Side chains at the interface of a minibinder and a DUF6881 protein

The target was a DUF6881 domain-containing protein from Bacillota, possibly a single domain of it, with this sequence: MNRFEYIKWYWEHSYDNDPIVFFYEVDIENERYATRMTEVYADRRVAPVIEEGFEFVTEAPIPTPDEINTEPEFYAKYITKEEFEAVYHADRYDGDIGFHRKETR

The starting design was a helical minibinder of 88 residues: MSKLHMIHITFLSRSIARRLAGNPEAMAEIRELLKRARDDEENLEEILAEILEAAERRGVKGEVLEAMEDVFGNRDYAPSRKYRRLFR

Folding the sequences together gives this model.
Amino acid sequence: MNRFEYIKWYWEHSYDNDPIVFFYEVDIENERYATRMTEVYADRRVAPVIEEGFEFVTEAPIPTPDEINTEPEFYAKYITKEEFEAVYHADRYDGDIGFHRKETR
Amino acid sequence: MSKLHMIHITFLSRSIARRLAGNPEAMAEIRELLKRARDDEENLEEILAEILEAAERRGVKGEVLEAMEDVFGNRDYAPSRKYRRLFR
Repeated sequence: MNRFEYIKWYWEHSYDNDPIVFFYEVDIENERYATRMTEVYADRRVAPVIEEGFEFVTEAPIPTPDEINTEPEFYAKYITKEEFEAVYHADRYDGDIGFHRKETR
Repeated sequence: MSKLHMIHITFLSRSIARRLAGNPEAMAEIRELLKRARDDEENLEEILAEILEAAERRGVKGEVLEAMEDVFGNRDYAPSRKYRRLFR
């Protein structure tokens, strides 16, 4: 039914020069390769990934949130298309950038 | 193909791309090697060595080593011990 899934992926790390939150538009009809993505830094700057001449912006398929969440430094969840579009077109992200799932009941 | 392998390829590719933004020819060669690595988890270590060799020929070995360390070196992950030789 829906061709695309939208995933927000947090990465807990200490590297100042790498993004901490990633947003993906995943093509579930084409082996889950991402067609669009953007990266968000700790200072909330948004940097979309642009791959001119290519249909996909990742070299590997994007796992589901349940698969991603087996790793302690990651947290991922599904988001709406509207949330993805807002961040993809923004210069700054005003939503949640904290990693809140390392302690589960 | 394991989900952890897919995660590693995804993050490694982006980490290298961020560091090689000013060097599209190097990135293009390395991208083709990353596609091979994606499809051949069994030989990942050999392909990572090929990536470093390509990076060295193009004068960007330090950038690529930094990317590999960012993805593999800070994890409590057995393969990081397996790949330690590449980070010397």

The site on the target included aromatic strand residues (W9, W11, F22 and F74), loop residues such as Y15, A60 and P61, and many acidic side chains, among them D18, E39, E59 and E67. All structures and effects on binding were computed, not measured by experiment. Each variant was made from the best design so far, called the incumbent, and a mutation was carried forward only if it improved on that design.

The first mutation was R to G at position 18, in binder helix 1, where arginine formed salt bridges with target D18 and E39 and lay against P19. For predicted binding, this was very harmful. The variant could not be placed reliably on the target. Glycine removed the charged side chain and may also have destabilized the helix.

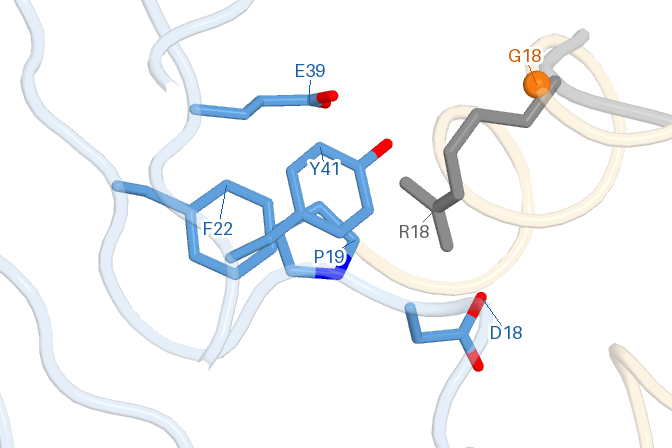
R to G at binder position 18, with the old side chain in gray, the new residue in orange, and target D18, P19, F22, E39 and Y41 in blue. The close-ups each come from a single predicted structure, whose polar contacts are dashed; a bond that most other predictions lack is treated as absent in the text.

In binder helix 2, R to K at position 31 replaced an arginine that paired with target E51 and E59 and also rested on the latter. This variant was about level with the incumbent in predicted binding and was not kept. Lysine gave up the salt bridges and leaned on target F54, while binder M6 gained contact with target A60. These gains may have offset the loss.

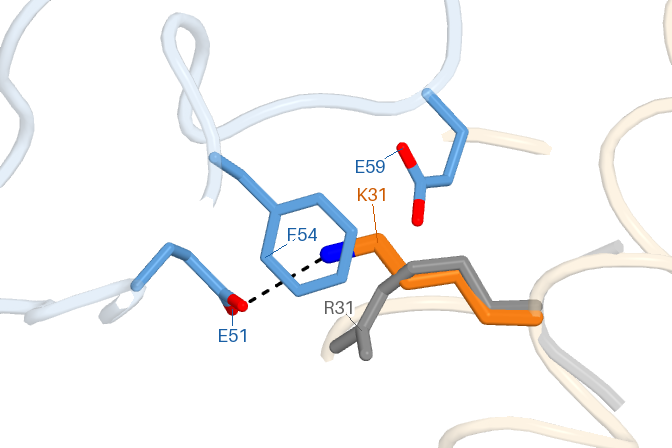
R to K at binder position 31, with target E51, F54 and E59.

R to W at position 18 put a large aromatic group in place of the binder arginine that met target D18, E39 and P19. The computed verdict was that binding worsened. No dependable pose emerged, but tryptophan's bulk was presumably a poor substitute for a positive charge between acidic groups.

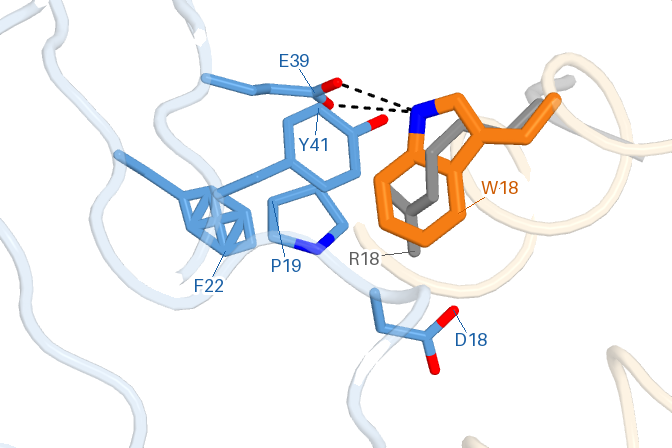
R to W at binder position 18, with target D18, P19 and E39.

Next came S to R at position 15, where the serine in binder helix 1 had no consistent contact with the target. Relative to the incumbent, predicted affinity was greatly lowered. The complex was too uncertain for contacts to explain why, though the position may have lacked room for a long side chain.

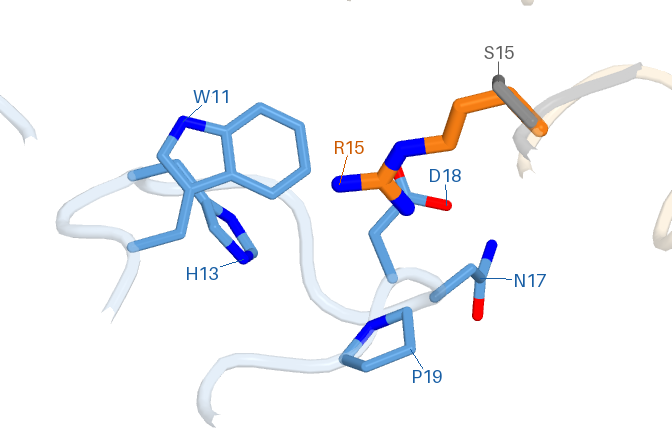
S to R at binder position 15, laid onto the earlier design's pose, with target W11, H13, N17, D18 and P19.

F to A at position 11 changed a residue of binder helix 1 that nestled among target W9, W11, F22 and F74. The modelled grip on the target loosened sharply, and no clear binding arrangement remained. Alanine's methyl group probably left bare much of the aromatic surface that the phenyl ring had covered.

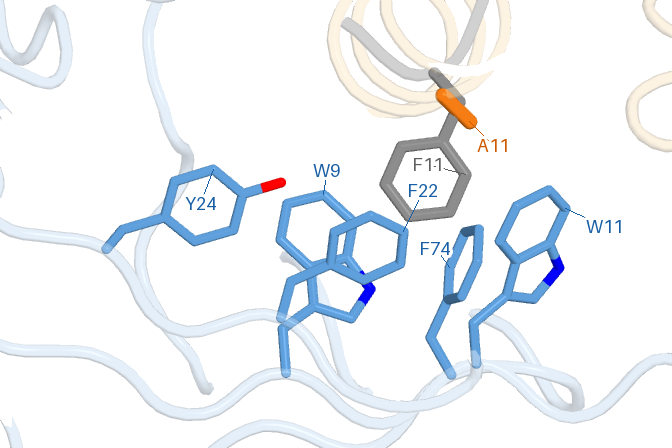
F to A at binder position 11, with target W9, W11, F22 and F74.

R to K at position 18 exchanged one basic binder residue for another beside target D18, E39 and P19. Binding after this mutation was predicted to be reduced, and the pose was uncertain. Charge alone seemed insufficient: lysine is shorter and lacks the broad guanidinium group with which arginine can span neighbouring carboxylates.

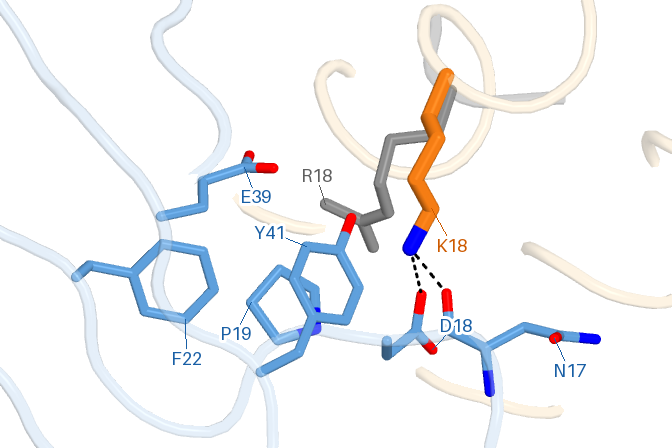
R to K at binder position 18, with target N17, D18, P19 and E39.

R to M at position 18 offered a flexible, neutral side chain where the binder's arginine bridged target D18 and E39. The mutation was computed to be severely harmful, and it yielded no trustworthy pose. With glycine, tryptophan, lysine and methionine all falling short, the position appeared to need both the charge and the shape of arginine.

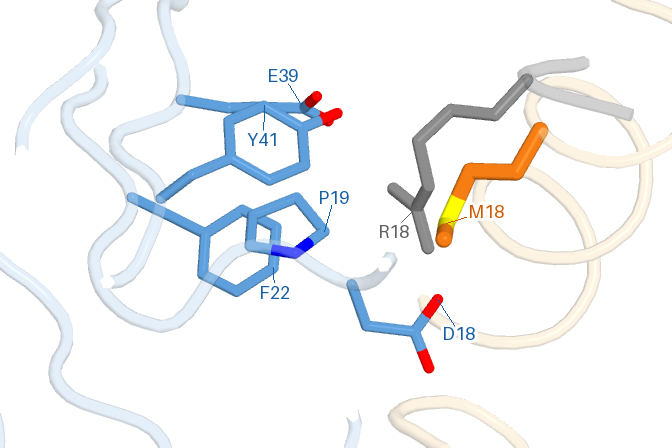
R to M at binder position 18, with target D18, P19 and E39.

In binder helix 4, N to V at position 74 replaced an asparagine that rested against target Y15. This variant was predicted to be a stronger binder than the incumbent and took its place, so V74 was carried forward. Valine had no persistent contact with the target, so its own contacts did not explain the gain. An indirect effect on the adjoining binder loop was one possibility.

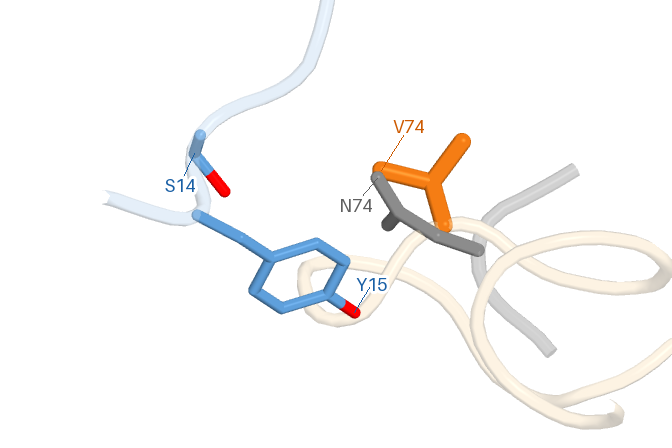
N to V at binder position 74, with target S14 and Y15.

R to L at position 75 fell in that loop. The arginine had formed a salt bridge with target E73 in the starting design, but in the new incumbent it lay against target Y15 and made a backbone hydrogen bond to it. By the computed verdict, binding worsened. Without a reliable pose, a disturbed contact with target Y15 could only be suspected.

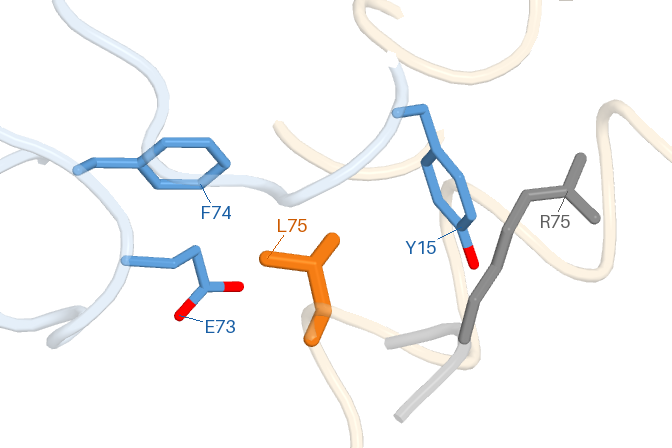
R to L at binder position 75, laid onto the earlier design's pose, with target Y15, E73 and F74.

R to F at position 75 substituted an aromatic ring for the same binder arginine next to target Y15. Expected affinity fell relative to the incumbent. Phenylalanine settled against target F74 instead, a contact that apparently did not repay what was lost.

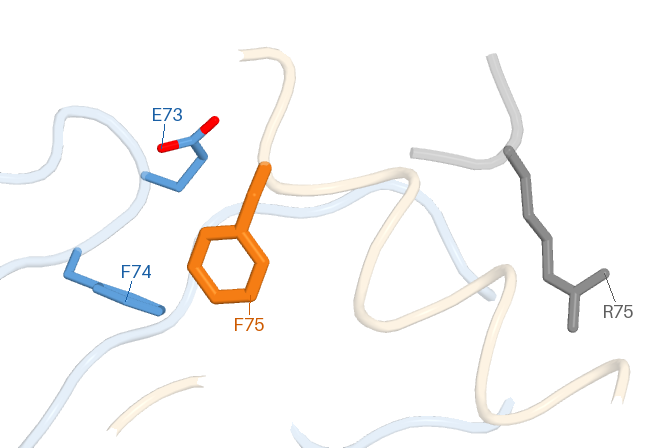
R to F at binder position 75, with the old binder laid onto the new pose, beside target E73 and F74.

R to I at position 75 traded that arginine, the partner of target Y15, for a beta-branched residue. The predicted grip loosened. Isoleucine also touched target F74. Elsewhere, binder V74 gained contact with target W11 and Y15, binder M6 reached target A60, and binder I9 parted from target E59. All the hydrophobic replacements thus did worse, suggesting that a polar, positive residue better suited this loop near target E73.

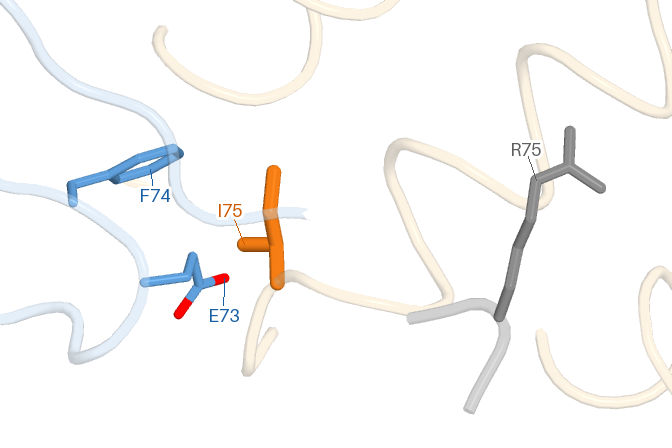
R to I at binder position 75, with the old binder laid onto the new pose, beside target E73 and F74.

K to D at position 3 altered the beginning of binder helix 1, where lysine lay along target E67 and formed a salt bridge with it. Predicted binding was much reduced, and the binder's placement was unresolved. Reversing the charge probably turned an attraction into a repulsion.

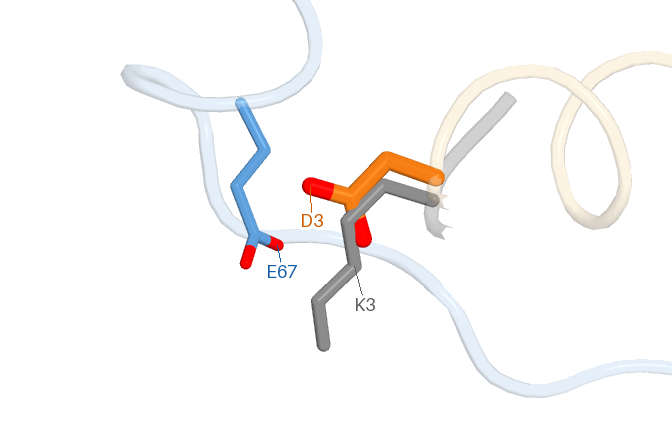
K to D at binder position 3, with target E67.

I to Y at position 7 enlarged a side chain of binder helix 1 that fitted against target W9, P63 and F74. For modelled binding, this was harmful. Tyrosine touched target W9 and the stretch from A60 to P63, and hydrogen bonded to the backbone of A60 and P61, but the binder shifted. Binder M6 moved from target P61 to A60, binder H8 met target F74, and binder R14 hydrogen bonded to target Y24, while binder K3 and I9 lost their packing against target E67 and E59, respectively. Accommodating the ring seemingly cost more than its new contacts returned.

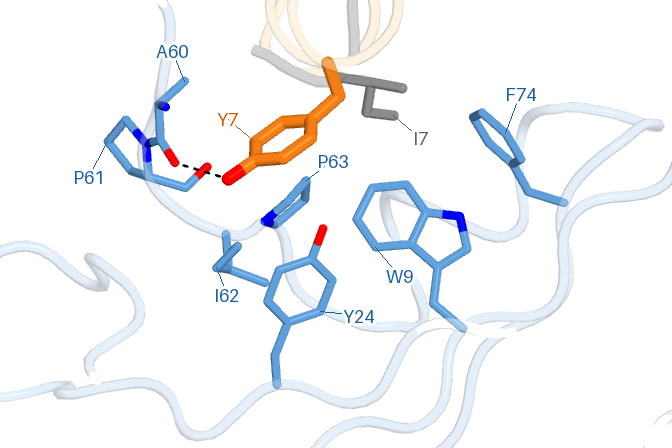
I to Y at binder position 7, with target W9, A60, P61, I62, P63 and F74.

In binder helix 4, D to M at position 70 replaced an aspartate that touched target Y15 and sat near the similarly charged target D18. The variant was essentially no different from the incumbent in predicted binding and was set aside. Methionine contacted target W11, H13, Y15 and D18. Binder R18 also gained packing against target D18, while binder I9 lost touch with target E59. The contacts left it unclear why extra packing and removal of the like charge brought no net gain.

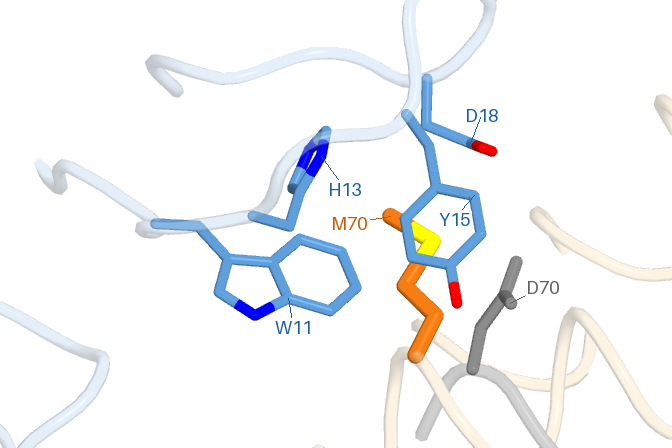
D to M at binder position 70, with target W11, H13, Y15 and D18.

R to K at position 14 changed an arginine of binder helix 1 that lay across target M37 and V49 and formed a salt bridge with E39. The computed verdict was far worse binding, with no well-defined pose. Lysine perhaps could not cover the hydrophobic patch and reach the carboxylate at once.

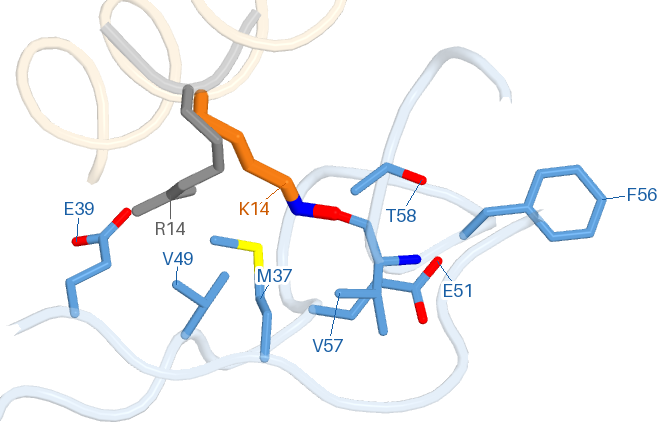
R to K at binder position 14, with target M37, E39 and V49.

L to Y at position 4 concerned a leucine of binder helix 1 that leaned on target E71. Against the incumbent, predicted affinity dropped steeply. No reliable complex showed the cause, although the larger, rigid ring may have crowded that target loop.

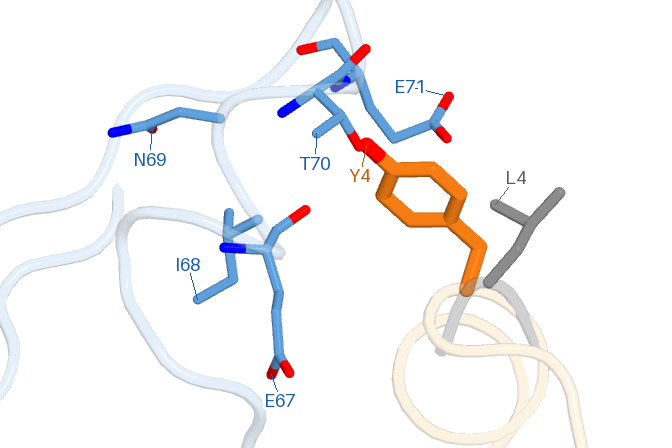
L to Y at binder position 4, laid onto the earlier design's pose, with target E67 through E71.

D to R at position 70 reversed the charge of the binder aspartate that lay against target Y15 and near target D18. The modelled grip tightened greatly, and this variant became the incumbent. Arginine rested on target W11 and Y15, hydrogen bonded to N17 and formed a salt bridge with D18, although binder R38 lost a hydrogen bond to target Y33. Since methionine had removed the negative charge and added packing without benefit, the new polar interactions were the likeliest source of the gain.

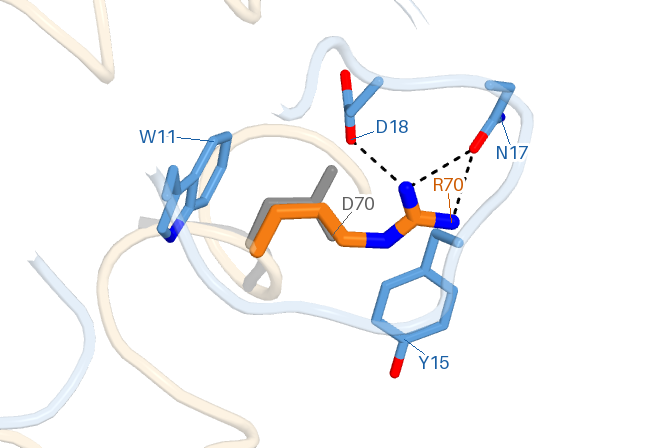
D to R at binder position 70, with target W11, Y15, N17 and D18.

The best design overall combined N to V at position 74 with D to R at position 70. Its interface was modelled with confidence, and its predicted binding was far better than that of the starting design. Its sequence was: MSKLHMIHITFLSRSIARRLAGNPEAMAEIRELLKRARDDEENLEEILAEILEAAERRGVKGEVLEAMERVFGVRDYAPSRKYRRLFR

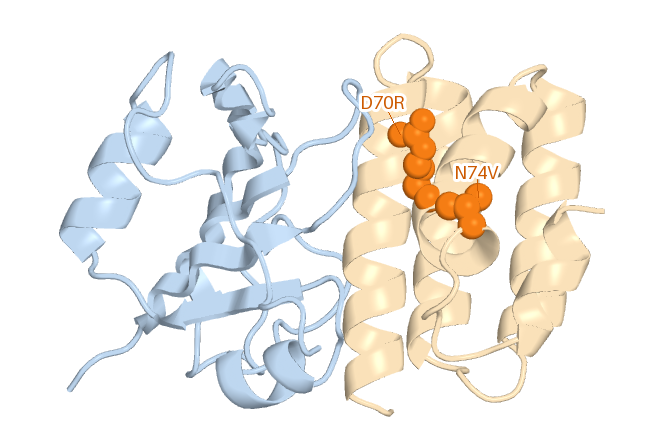
The whole final complex, with the target in pale blue, the binder in pale orange, and the mutated binder side chains V74 and R70 as orange spheres.

Taken together, the predictions favored a binder whose helix 1 carried well-fitted hydrophobic residues: phenylalanine at position 11 against the target's aromatic cluster, isoleucine at 7 and leucine at 4. Around them, they favored positive side chains facing particular target acids, with binder K3 at target E67, binder R14 at target E39, binder R18 between target D18 and E39, and binder R70 at target D18. Valine was preferred to asparagine at binder position 74, for reasons unresolved, and position 31 accepted either arginine or lysine.

The binder changes to avoid, by these predictions, were shrinking F11, placing tyrosine at 4 or 7, putting aspartate at 3 or 70, making position 75 hydrophobic, and replacing R14 or R18, even with lysine. Arginine at position 15 was also strongly disfavored, which suggested that even on this acidic surface a positive charge needed both room and a well-placed partner.